Substitutions in a nanobody designed against a Dehalococcoides sensor histidine kinase

The starting design was a 118-residue nanobody (VHH) that sat across helices, strands and loops of a sensor histidine kinase from Dehalococcoides. All structures and binding effects described here were computed, and none were measured. Numbering is sequential along each chain shown and follows no antibody scheme.

Target sequence: MKLTGMSAELTTDKTAPIPKPVAEVLYRIFHEAIWNAQRHSKASHIDVILKIVENGVRLAVIDDGCGFNLYKSLQSGKFGGLKSMRRRAELMGGSFNIESEIGKGTSIEVFIPFSVG

Starting design: QVQLQESGGGLVQPGGSLRLSCIASGRTDFILIMGWFRQVPGKERTFVSGITDLPGVTYYVNSVKGRFTISRDRAKNTVYLQMNSLKPEDTAVYYCAALRLLTAAIYWGQGTQVTVSS

Computed backbone of the complex, before any changes:
């Protein structure tokens, strides 16, 4: 299902419990992504995609805002939340990807496996 | 799981106002987004307005911007839709929805009828 103006994409055949430690990390990453979209990109809407895959969960937050120069921001030490989000995902055995470009909005994608040590 | 109960629908004249309420109960932890959809007979449900949990960022379909306001009371697990300057085309069944992270599922209420007619 896709929500116009606020999008959540779910597969009904794949509804499954998400372990609380995984959900806590995803919730925190979602919060940071929304906060960044509100404060920095002047987005008018955000697409939120939550998919259960075979051994984990994918969360994507995609905004339609201004975007930013990702390499310049990472080099300057700005966007400390990005480093925190990446570390949280990686500590859980997952992955974190961000794409942003001036004029093209920001896309954050996280994968966290259910089987984490 | 999550139970959603809407209230506040009714019959109102054009230009009038209604306030919809949606109370969430049951397993309400890790709700990412709550919102309102509406459905006219013979058509699909369409998005009206939504609010994220933290931060509470609000979104609206263009046709209701400036007329509808979504808000929430976190202590009561309740989301509201203040509907002002109502038009006949706002006539629909309004459904509350919640996306819950712990189950990766969207939960729906039973709906409340809003009728805008002379």
């Amino acid at each position: 299902m896709k929500l116009t103006g606020m999008s959540a994409e779910l597969t009904t055949d794949k509804t499954a419990p998400i372990p609380k430690p995984v959900a806590e990390v995803l919730y925190r990453i979602f919060h940071e992504a929304i906060w960044n979209a509100q404060r920095h990109s002047k987005a008018s809407h955000i697409d939120v995609i939550l998919k259960i895959v075979e051994n984990g969960v994918r969360l994507a937050v995609i905004d339609d805002g201004c975007g930013f120069n990702l390499y310049k921001s990472l080099q300057s030490g700005k966007f400390g939340g990005l480093k925190s989000m990446r570390r949280r995902a990686e500590l859980m055995g997952g992955s974190f990807n961000i794409e942003s470009e001036i004029g093209k909005g920001t896309s954050i994608e996280v994968f966290i496996p259910f089987s984490v040590g | 799981q999550v139970q959603l109960q809407e209230s506040g629908g009714g019959l109102v004249q054009p230009g009038g106002s209604l306030r919809l309420s949606c109370i969430a109960s049951g397993r309400t932890d890790f709700i990412l987004i709550m919102g309102w959809f509406r459905q006219v007979p013979g058509k699909e449900r369409t998005f009206v307005s939504g609010i994220t949990d933290l931060p509470g960022v609000t979104y609206y379909v263009n046709s209701v911007k400036g007329r509808f306001t979504i808000s929430r009371d976190r202590a009561k697990n309740t989301v509201y839709l203040q509907m002002n300057s109502l038009k006949p085309e706002d006539t629909a069944v309004y459904y509350c929805a919640a996306l819950r992270l712990l189950t990766a599922a969207i939960y729906w209420g039973q709906g409340t009828q809003v009728t805008v007619s002379s």

In CDR1, binder Phe30 and Leu32 lay on the target's helical surface between Lys20 and Phe30. In CDR2, binder Asp53 hydrogen-bonded to target Tyr27, while binder Thr52, Pro55 and Val57 followed the target from Phe30 to Gln38, and binder Tyr59 met target Met6 and Ile46. CDR3 covered largely nonpolar target residues, including Leu10, Ala23, Leu26, Leu50 and Ile52. Each variant was compared with the best design up to that point, termed the parent sequence.

1. Carrying Phe30→Ile, the binder was predicted to be severely impaired in binding relative to the parent sequence. The phenyl ring had rested against target Lys20, Ala23, Glu24 and Tyr27, whereas the variant could not be placed reliably. A shorter, β-branched side chain may have been unable to span this helical surface as the flat ring did.

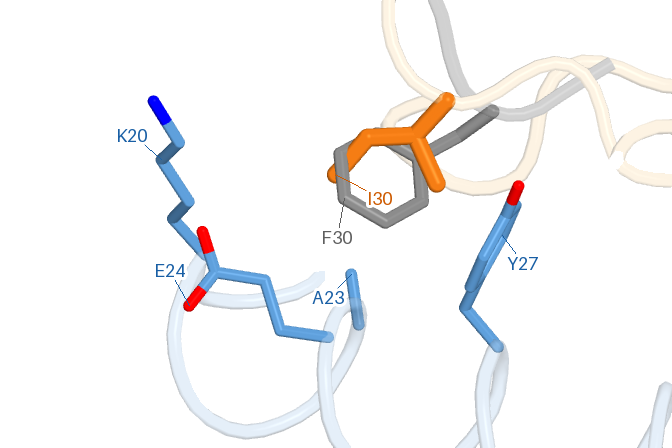
Binder Phe30→Ile, with the old side chain in gray, the new one in orange and target Lys20, Ala23, Glu24 and Tyr27 in blue. These views use one predicted model apiece and draw its polar contacts as dashes; some don't hold up in repeat predictions, and the text doesn't count them.

2. With Ile106→Leu, the modelled hold on the target was essentially unchanged. Both isomers contacted target Leu10, although binder Leu99 lost its contact with that strand residue. The position appeared to accept either branching pattern, and Ile106 was retained.

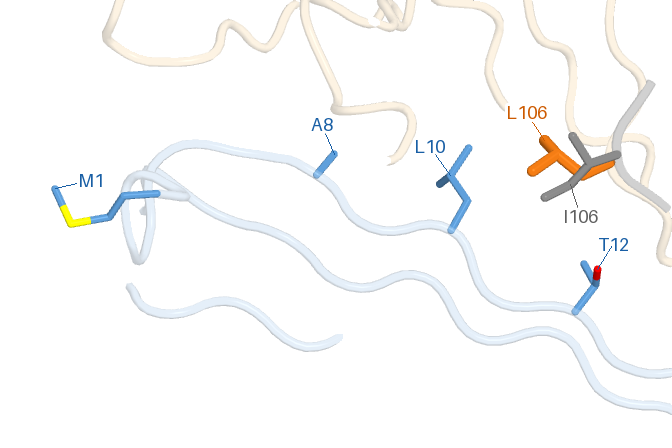
Binder Ile106→Leu beside target Ala8, Leu10 and Thr12.

3. In comparison to the parent sequence, the binder carrying Val57→Ala showed a gain in predicted affinity. Valine had touched target Ile34 and Gln38; alanine kept only Gln38, and binder Leu54 newly reached target Tyr27. The smaller side chain may have let CDR2 settle more favorably on the helical surface. The substitution was carried forward.

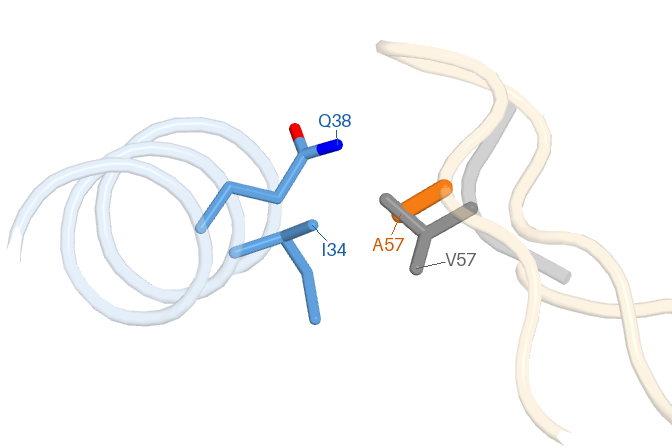
Binder Val57→Ala with target Ile34 and Gln38.

4. Predicted binding under Leu101→Val was preserved. Valine maintained the CDR3 contacts with target Ala23, Leu26 and Leu50 but fell short of Tyr27, suggesting that a smaller aliphatic group sufficed for this nonpolar patch. The parent sequence stayed as it was.

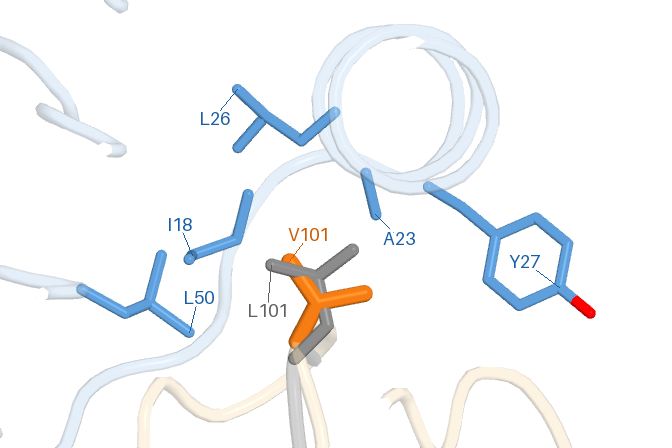
Binder Leu101→Val among target Ala23, Leu26, Tyr27 and Leu50.

5. Carrying Ala105→Leu, the binder was computed to bind less well than the parent sequence. Alanine had sat against Thr15 in a target loop, whereas leucine only grazed target Leu10. The binder shifted on the target, and its Ile106 lost contact with Leu10, so the larger side chain probably did not fit the original arrangement.

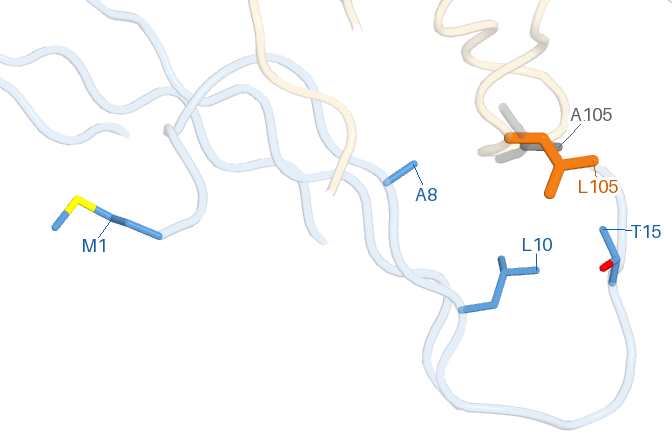
Binder Ala105→Leu near target Ala8, Leu10 and Thr15.

6. With Tyr59→Phe, the predicted hold on the target tightened. The ring kept target Met6 and Ile46 and added the strand residues Ser7 and Ala8, while binder framework residue Lys65 gained a hydrogen bond to the backbone of target Gly5. Removing the hydroxyl, which is costly to bury without a partner, may have let the ring lie closer to the strand. This variant became the parent sequence.

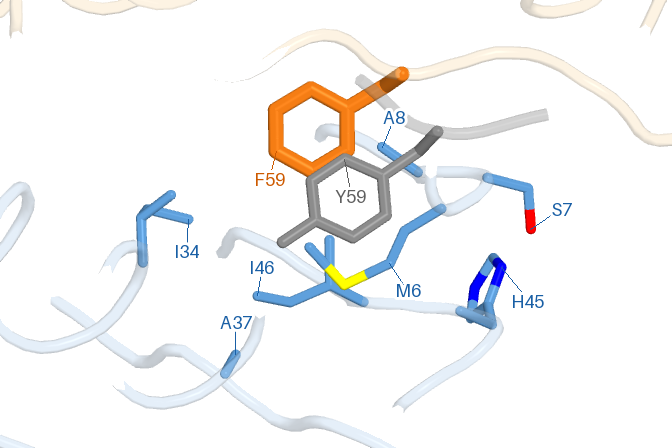
Binder Tyr59→Phe with target Met6, Ser7, Ala8, Ile34 and Ile46.

7. Compared with the parent sequence, the binder carrying Pro55→Asp and Leu101→Val showed a gain in computed affinity. Proline had leaned on target Trp35, whereas aspartate only brushed His31 and Trp35. Val101 again kept target Ala23, Leu26 and Leu50 and gave up Tyr27. Binder Phe30, Ile33 and Leu102 also lost contact with target Tyr27, Phe30 and Ala23, respectively, so the contacts did not explain the gain. Leu101→Val had been neutral in variant 4, which hinted at a role for position 55, but Pro55→Asp was not examined alone. Both substitutions were carried forward.

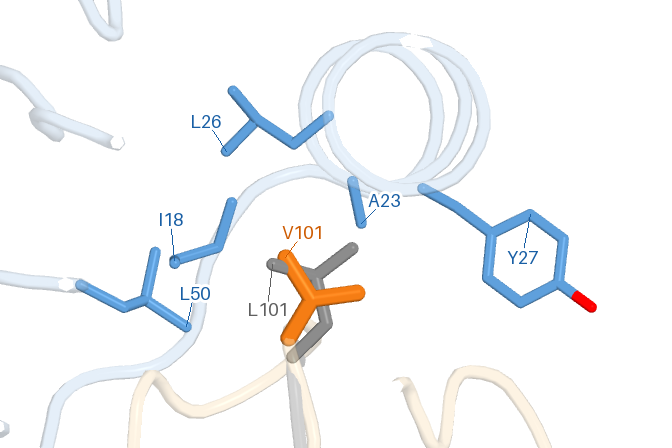
Binder Leu101→Val beside target Ile18, Ala23, Leu26, Tyr27 and Leu50.

8. Modelled binding under Asp53→Glu and Phe59→Tyr was greatly impaired, and no dependable placement emerged. Asp53 had rested on and hydrogen-bonded to target Tyr27, with a backbone hydrogen bond to His31; Phe59 had contacted target Met6, Ala8, Ile34 and Ile46. The longer glutamate may have misplaced the carboxylate, while tyrosine returned a hydroxyl to a nonpolar site. Tyr59 had supported a bound arrangement in earlier designs, but the two effects were not separated here.

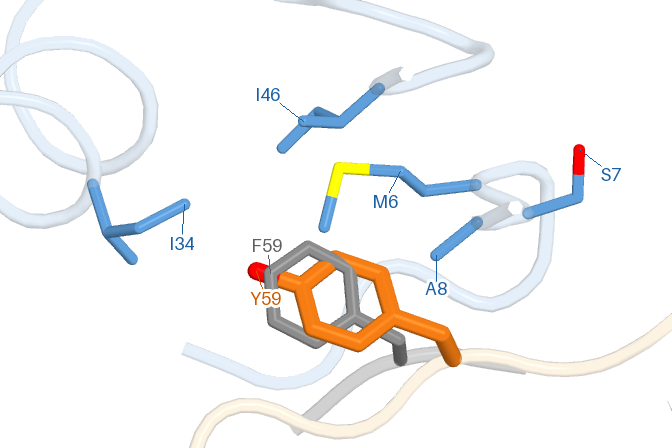
Binder Phe59→Tyr among target Met6, Ala8, Ile34 and Ile46.

9. Carrying Ala104→Val, the binder was expected to bind about as well as the parent sequence. Valine retained the target strand residues Leu50 and Ile52 and added Ile18 and Lys51, and binder Leu102 regained target Ala23. There seemed to be room for a slightly larger group, but the added contacts brought no clear benefit and Ala104 was kept.

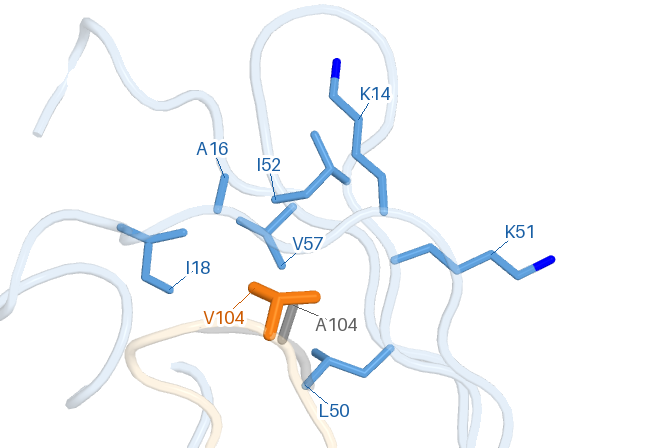
Binder Ala104→Val with target Ile18, Leu50, Lys51 and Ile52.

10. With Leu32→Phe, the computed hold on the target loosened sharply. Leucine had contacted target Tyr27 and Phe30; phenylalanine also reached target Leu26, Leu50 and Leu59, while binder Leu99 lost its contact with Leu50. The ring may have intruded on space used by CDR3, touching more of the target while fitting it less well.

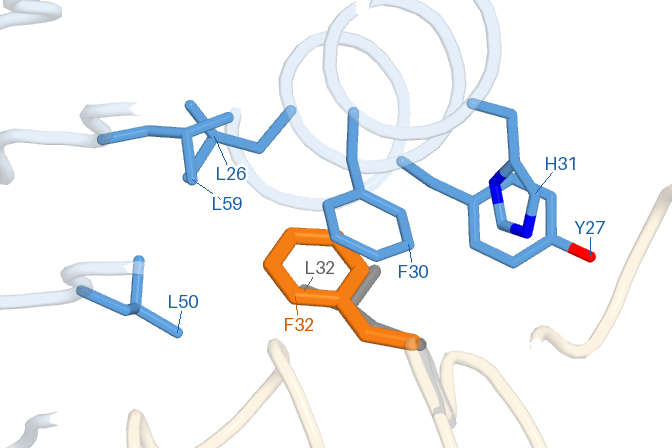
Binder Leu32→Phe among target Leu26, Tyr27, Phe30, Leu50 and Leu59.

11. In comparison to the parent sequence, the binder carrying Asp53→Asn and Val101→Leu showed a large loss of predicted affinity. Asparagine kept the hydrogen bond to target Tyr27 but lost the packing against it and the backbone hydrogen bond to His31. Binder Leu101 and Phe30 regained target Tyr27 and binder Leu102 regained Ala23, whereas framework Phe37 left target Leu10. Since leucine and valine had been comparable at position 101 in variant 4, replacing the carboxylate with a neutral amide was the likelier cause, though this was not isolated.

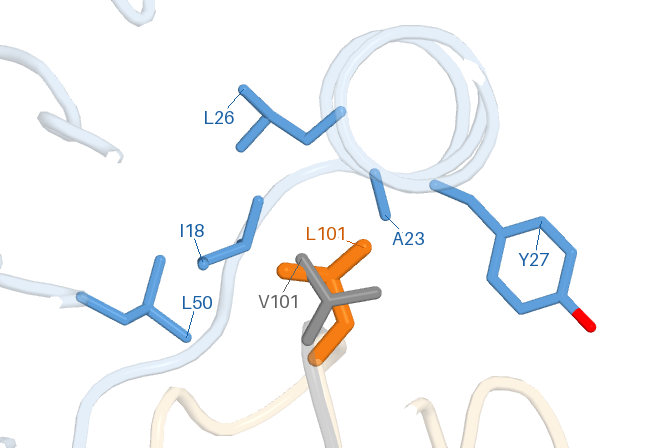
Binder Val101→Leu near target Ala23, Leu26, Tyr27 and Leu50.

12. Predicted binding under Asp53→Tyr was impaired. Tyrosine made no persistent contact in place of those with target Tyr27 and His31, and neighboring binder Leu54 lost its own backbone hydrogen bond to His31. New contacts from binder Phe30, Thr52 and Leu99 to target Tyr27, Ile34 and Leu10, respectively, did not compensate. This single substitution suggested that the compact aspartate helped to organize the hydrogen bonds of CDR2.

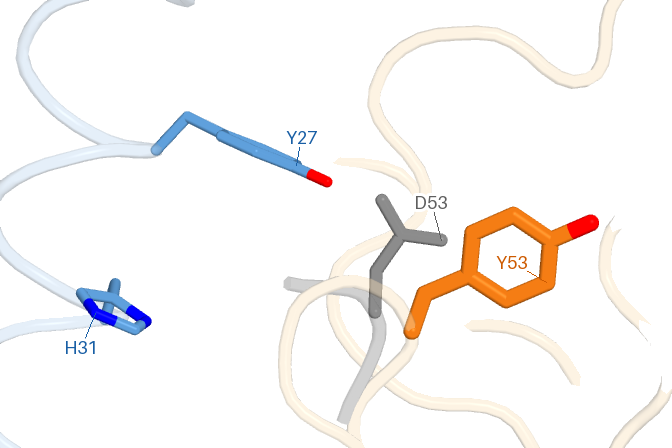
Binder Asp53→Tyr beside target Tyr27 and His31.

13. Carrying Thr52→Asp, the binder was predicted to bind far more weakly than the parent sequence. Threonine had lain against target Phe30, and the variant had no well-defined position on the target. A charged group was probably poorly suited to burial against this aromatic ring, particularly next to the binder's acidic Asp53.

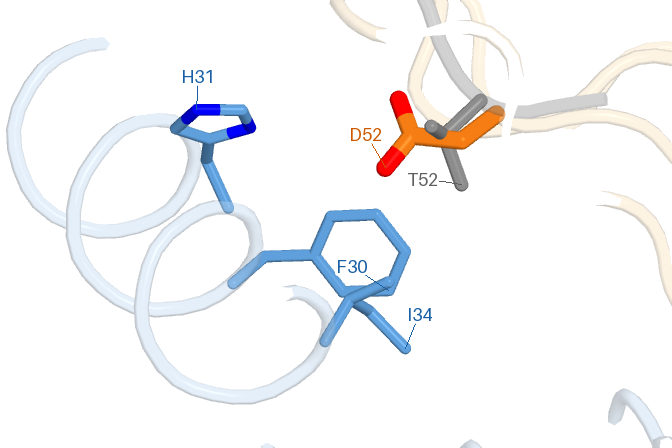
Binder Thr52→Asp with target Phe30, His31 and Ile34.

14. With Ala104→Phe, the modelled hold on the target loosened markedly. The ring kept target Leu50 and Ile52 and extended to target Ile18, Lys51 and Val57. Binder Leu32 and Thr58 gained backbone hydrogen bonds to target His31 and Gln38, and binder Leu99 reached target Leu10. However, binder Ile33 and Phe37 lost Leu10, and binder Tyr60 lost its backbone pairing with target Ser7. Given that valine was tolerated, the much bulkier ring may have pried the framework away from the target strand.

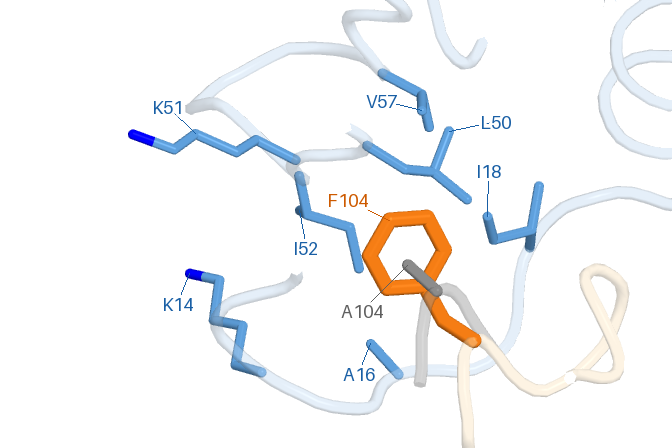
Binder Ala104→Phe among target Ile18, Leu50, Lys51, Ile52 and Val57.

15. Compared with the parent sequence, the binder carrying Thr103→Asp showed no appreciable change in computed affinity. The main-chain hydrogen bond with target Ala16 persisted, aspartate added a contact with target Thr15, and binder Leu99 reached target Leu10. An interaction made through the backbone plausibly depended little on the side chain. Thr103 was retained.

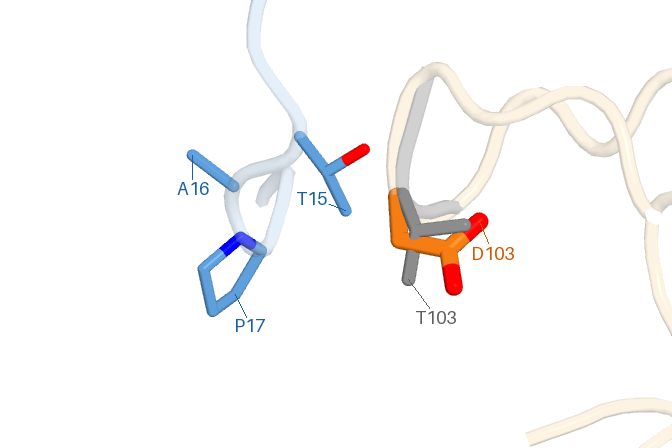
Binder Thr103→Asp beside target Thr15, Ala16 and Pro17.

16. Predicted binding under Phe30→Trp and Leu32→Ser was severely impaired, and the binder's placement became uncertain. In the parent sequence, Phe30 had covered target Lys20, Ala23 and Glu24, and Leu32 had met target Tyr27 and Phe30. The indole may have been too large, or serine too small and polar for the aromatic pair; the variant did not distinguish these possibilities.

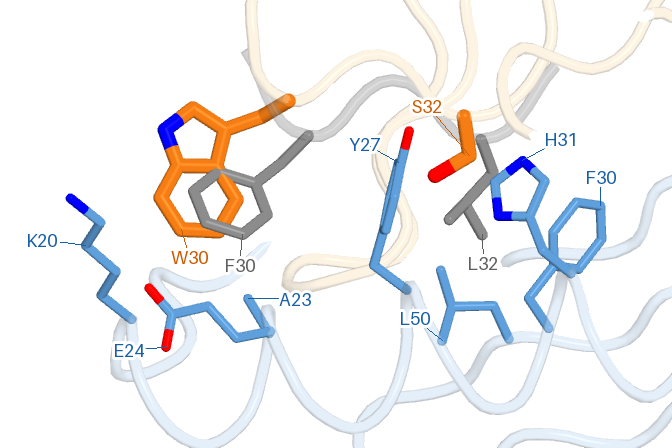
Binder Phe30→Trp and Leu32→Ser, overlaid on the parent's pose, with target Lys20, Ala23, Glu24, Tyr27 and Phe30.

17. Carrying Leu32→Ile and Leu54→Asn, the binder was computed to bind much less well than the parent sequence and could not be positioned with confidence. Leu32 had contacted target Tyr27 and Phe30, while Leu54 had rested on target Tyr27 and His31 and made a backbone hydrogen bond to the latter. Altered branching at one position, added polarity at the other, or both may have disrupted the packing around Tyr27.

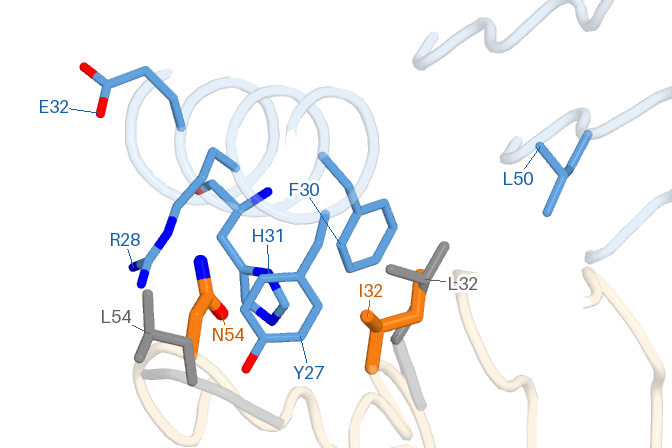
Binder Leu32→Ile and Leu54→Asn, overlaid on the parent's pose, with target Tyr27, Arg28, Phe30 and His31.

18. With Leu99→Asp, the predicted hold on the target loosened greatly. This CDR3 leucine had contacted target Leu50, and no reliable complex was obtained for the variant. A carboxylate facing this hydrophobic strand surface would probably have had to shed water without gaining a polar partner.

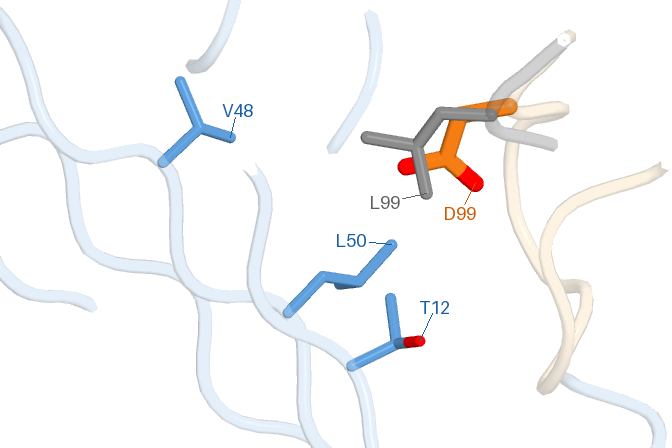
Binder Leu99→Asp, overlaid on the parent's pose, with target Thr12, Val48 and Leu50.

19. In comparison to the parent sequence, the binder carrying Asp55→Asn showed essentially no change in predicted affinity. Both side chains made only glancing contact with target His31 and Trp35. A negative charge therefore seemed unnecessary here and was unlikely to explain the gain in variant 7. Asp55 was kept.

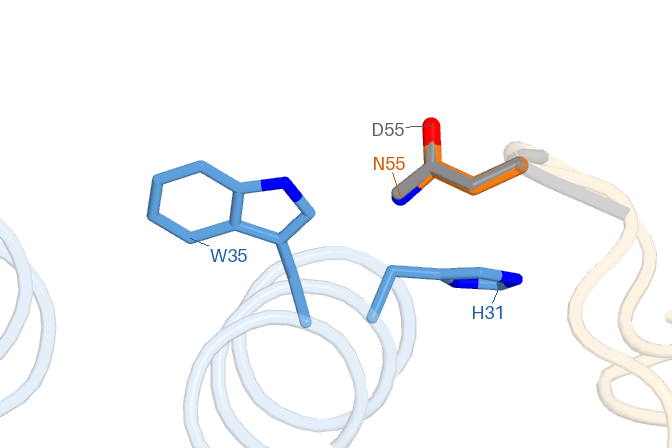
Binder Asp55→Asn near target His31 and Trp35.

The best design overall was variant 7, which combined Pro55→Asp, Val57→Ala, Tyr59→Phe and Leu101→Val. It was predicted to bind far better than the starting design, and its interface was modelled with confidence.

Final design: QVQLQESGGGLVQPGGSLRLSCIASGRTDFILIMGWFRQVPGKERTFVSGITDLDGATFYVNSVKGRFTISRDRAKNTVYLQMNSLKPEDTAVYYCAALRVLTAAIYWGQGTQVTVSS

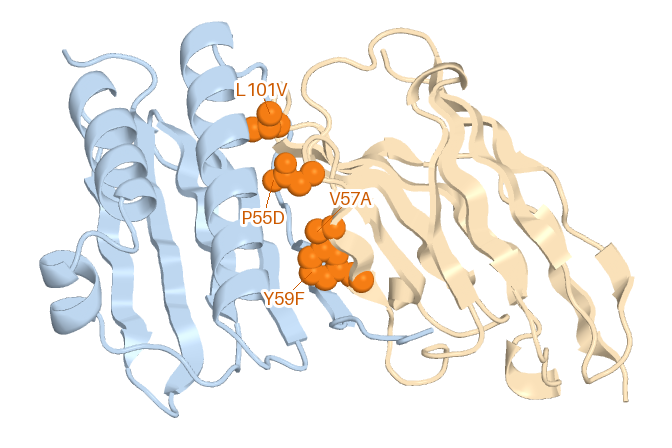
The final complex, with the target in pale blue, the binder in pale orange and the side chains that differ from the starting design as orange spheres.

Taken together, the predictions favored a binder that covered the target's helical surface with closely fitting, mostly nonpolar groups: a phenyl ring at binder position 30, leucines at 32 and 54, and an uncharged threonine at 52, although Leu54 was never varied alone. Aspartate was preferred at 53, where it hydrogen-bonded to target Tyr27. Toward the target strands, they favored phenylalanine over tyrosine at binder position 59, a hydrophobic residue at 99, and aliphatic side chains at 101 (valine or leucine) and 106 (isoleucine or leucine). Backbone pairing completed the modelled interface, joining binder Tyr60 to target Met6 and Ser7, and binder Leu102 and Thr103 to target Ile18 and Ala16.

Small residues were favored at binder positions 57, 104 and 105, while 55 accepted aspartate or asparagine and 103 accepted threonine or aspartate. The predictions disfavored a negative charge at 52 or 99, isoleucine at 30, leucine at 105, and aromatic rings at 32, 53 or 104. Enlarging a side chain to reach more of this target did not improve predicted binding; a close fit across the whole interface appeared to matter more.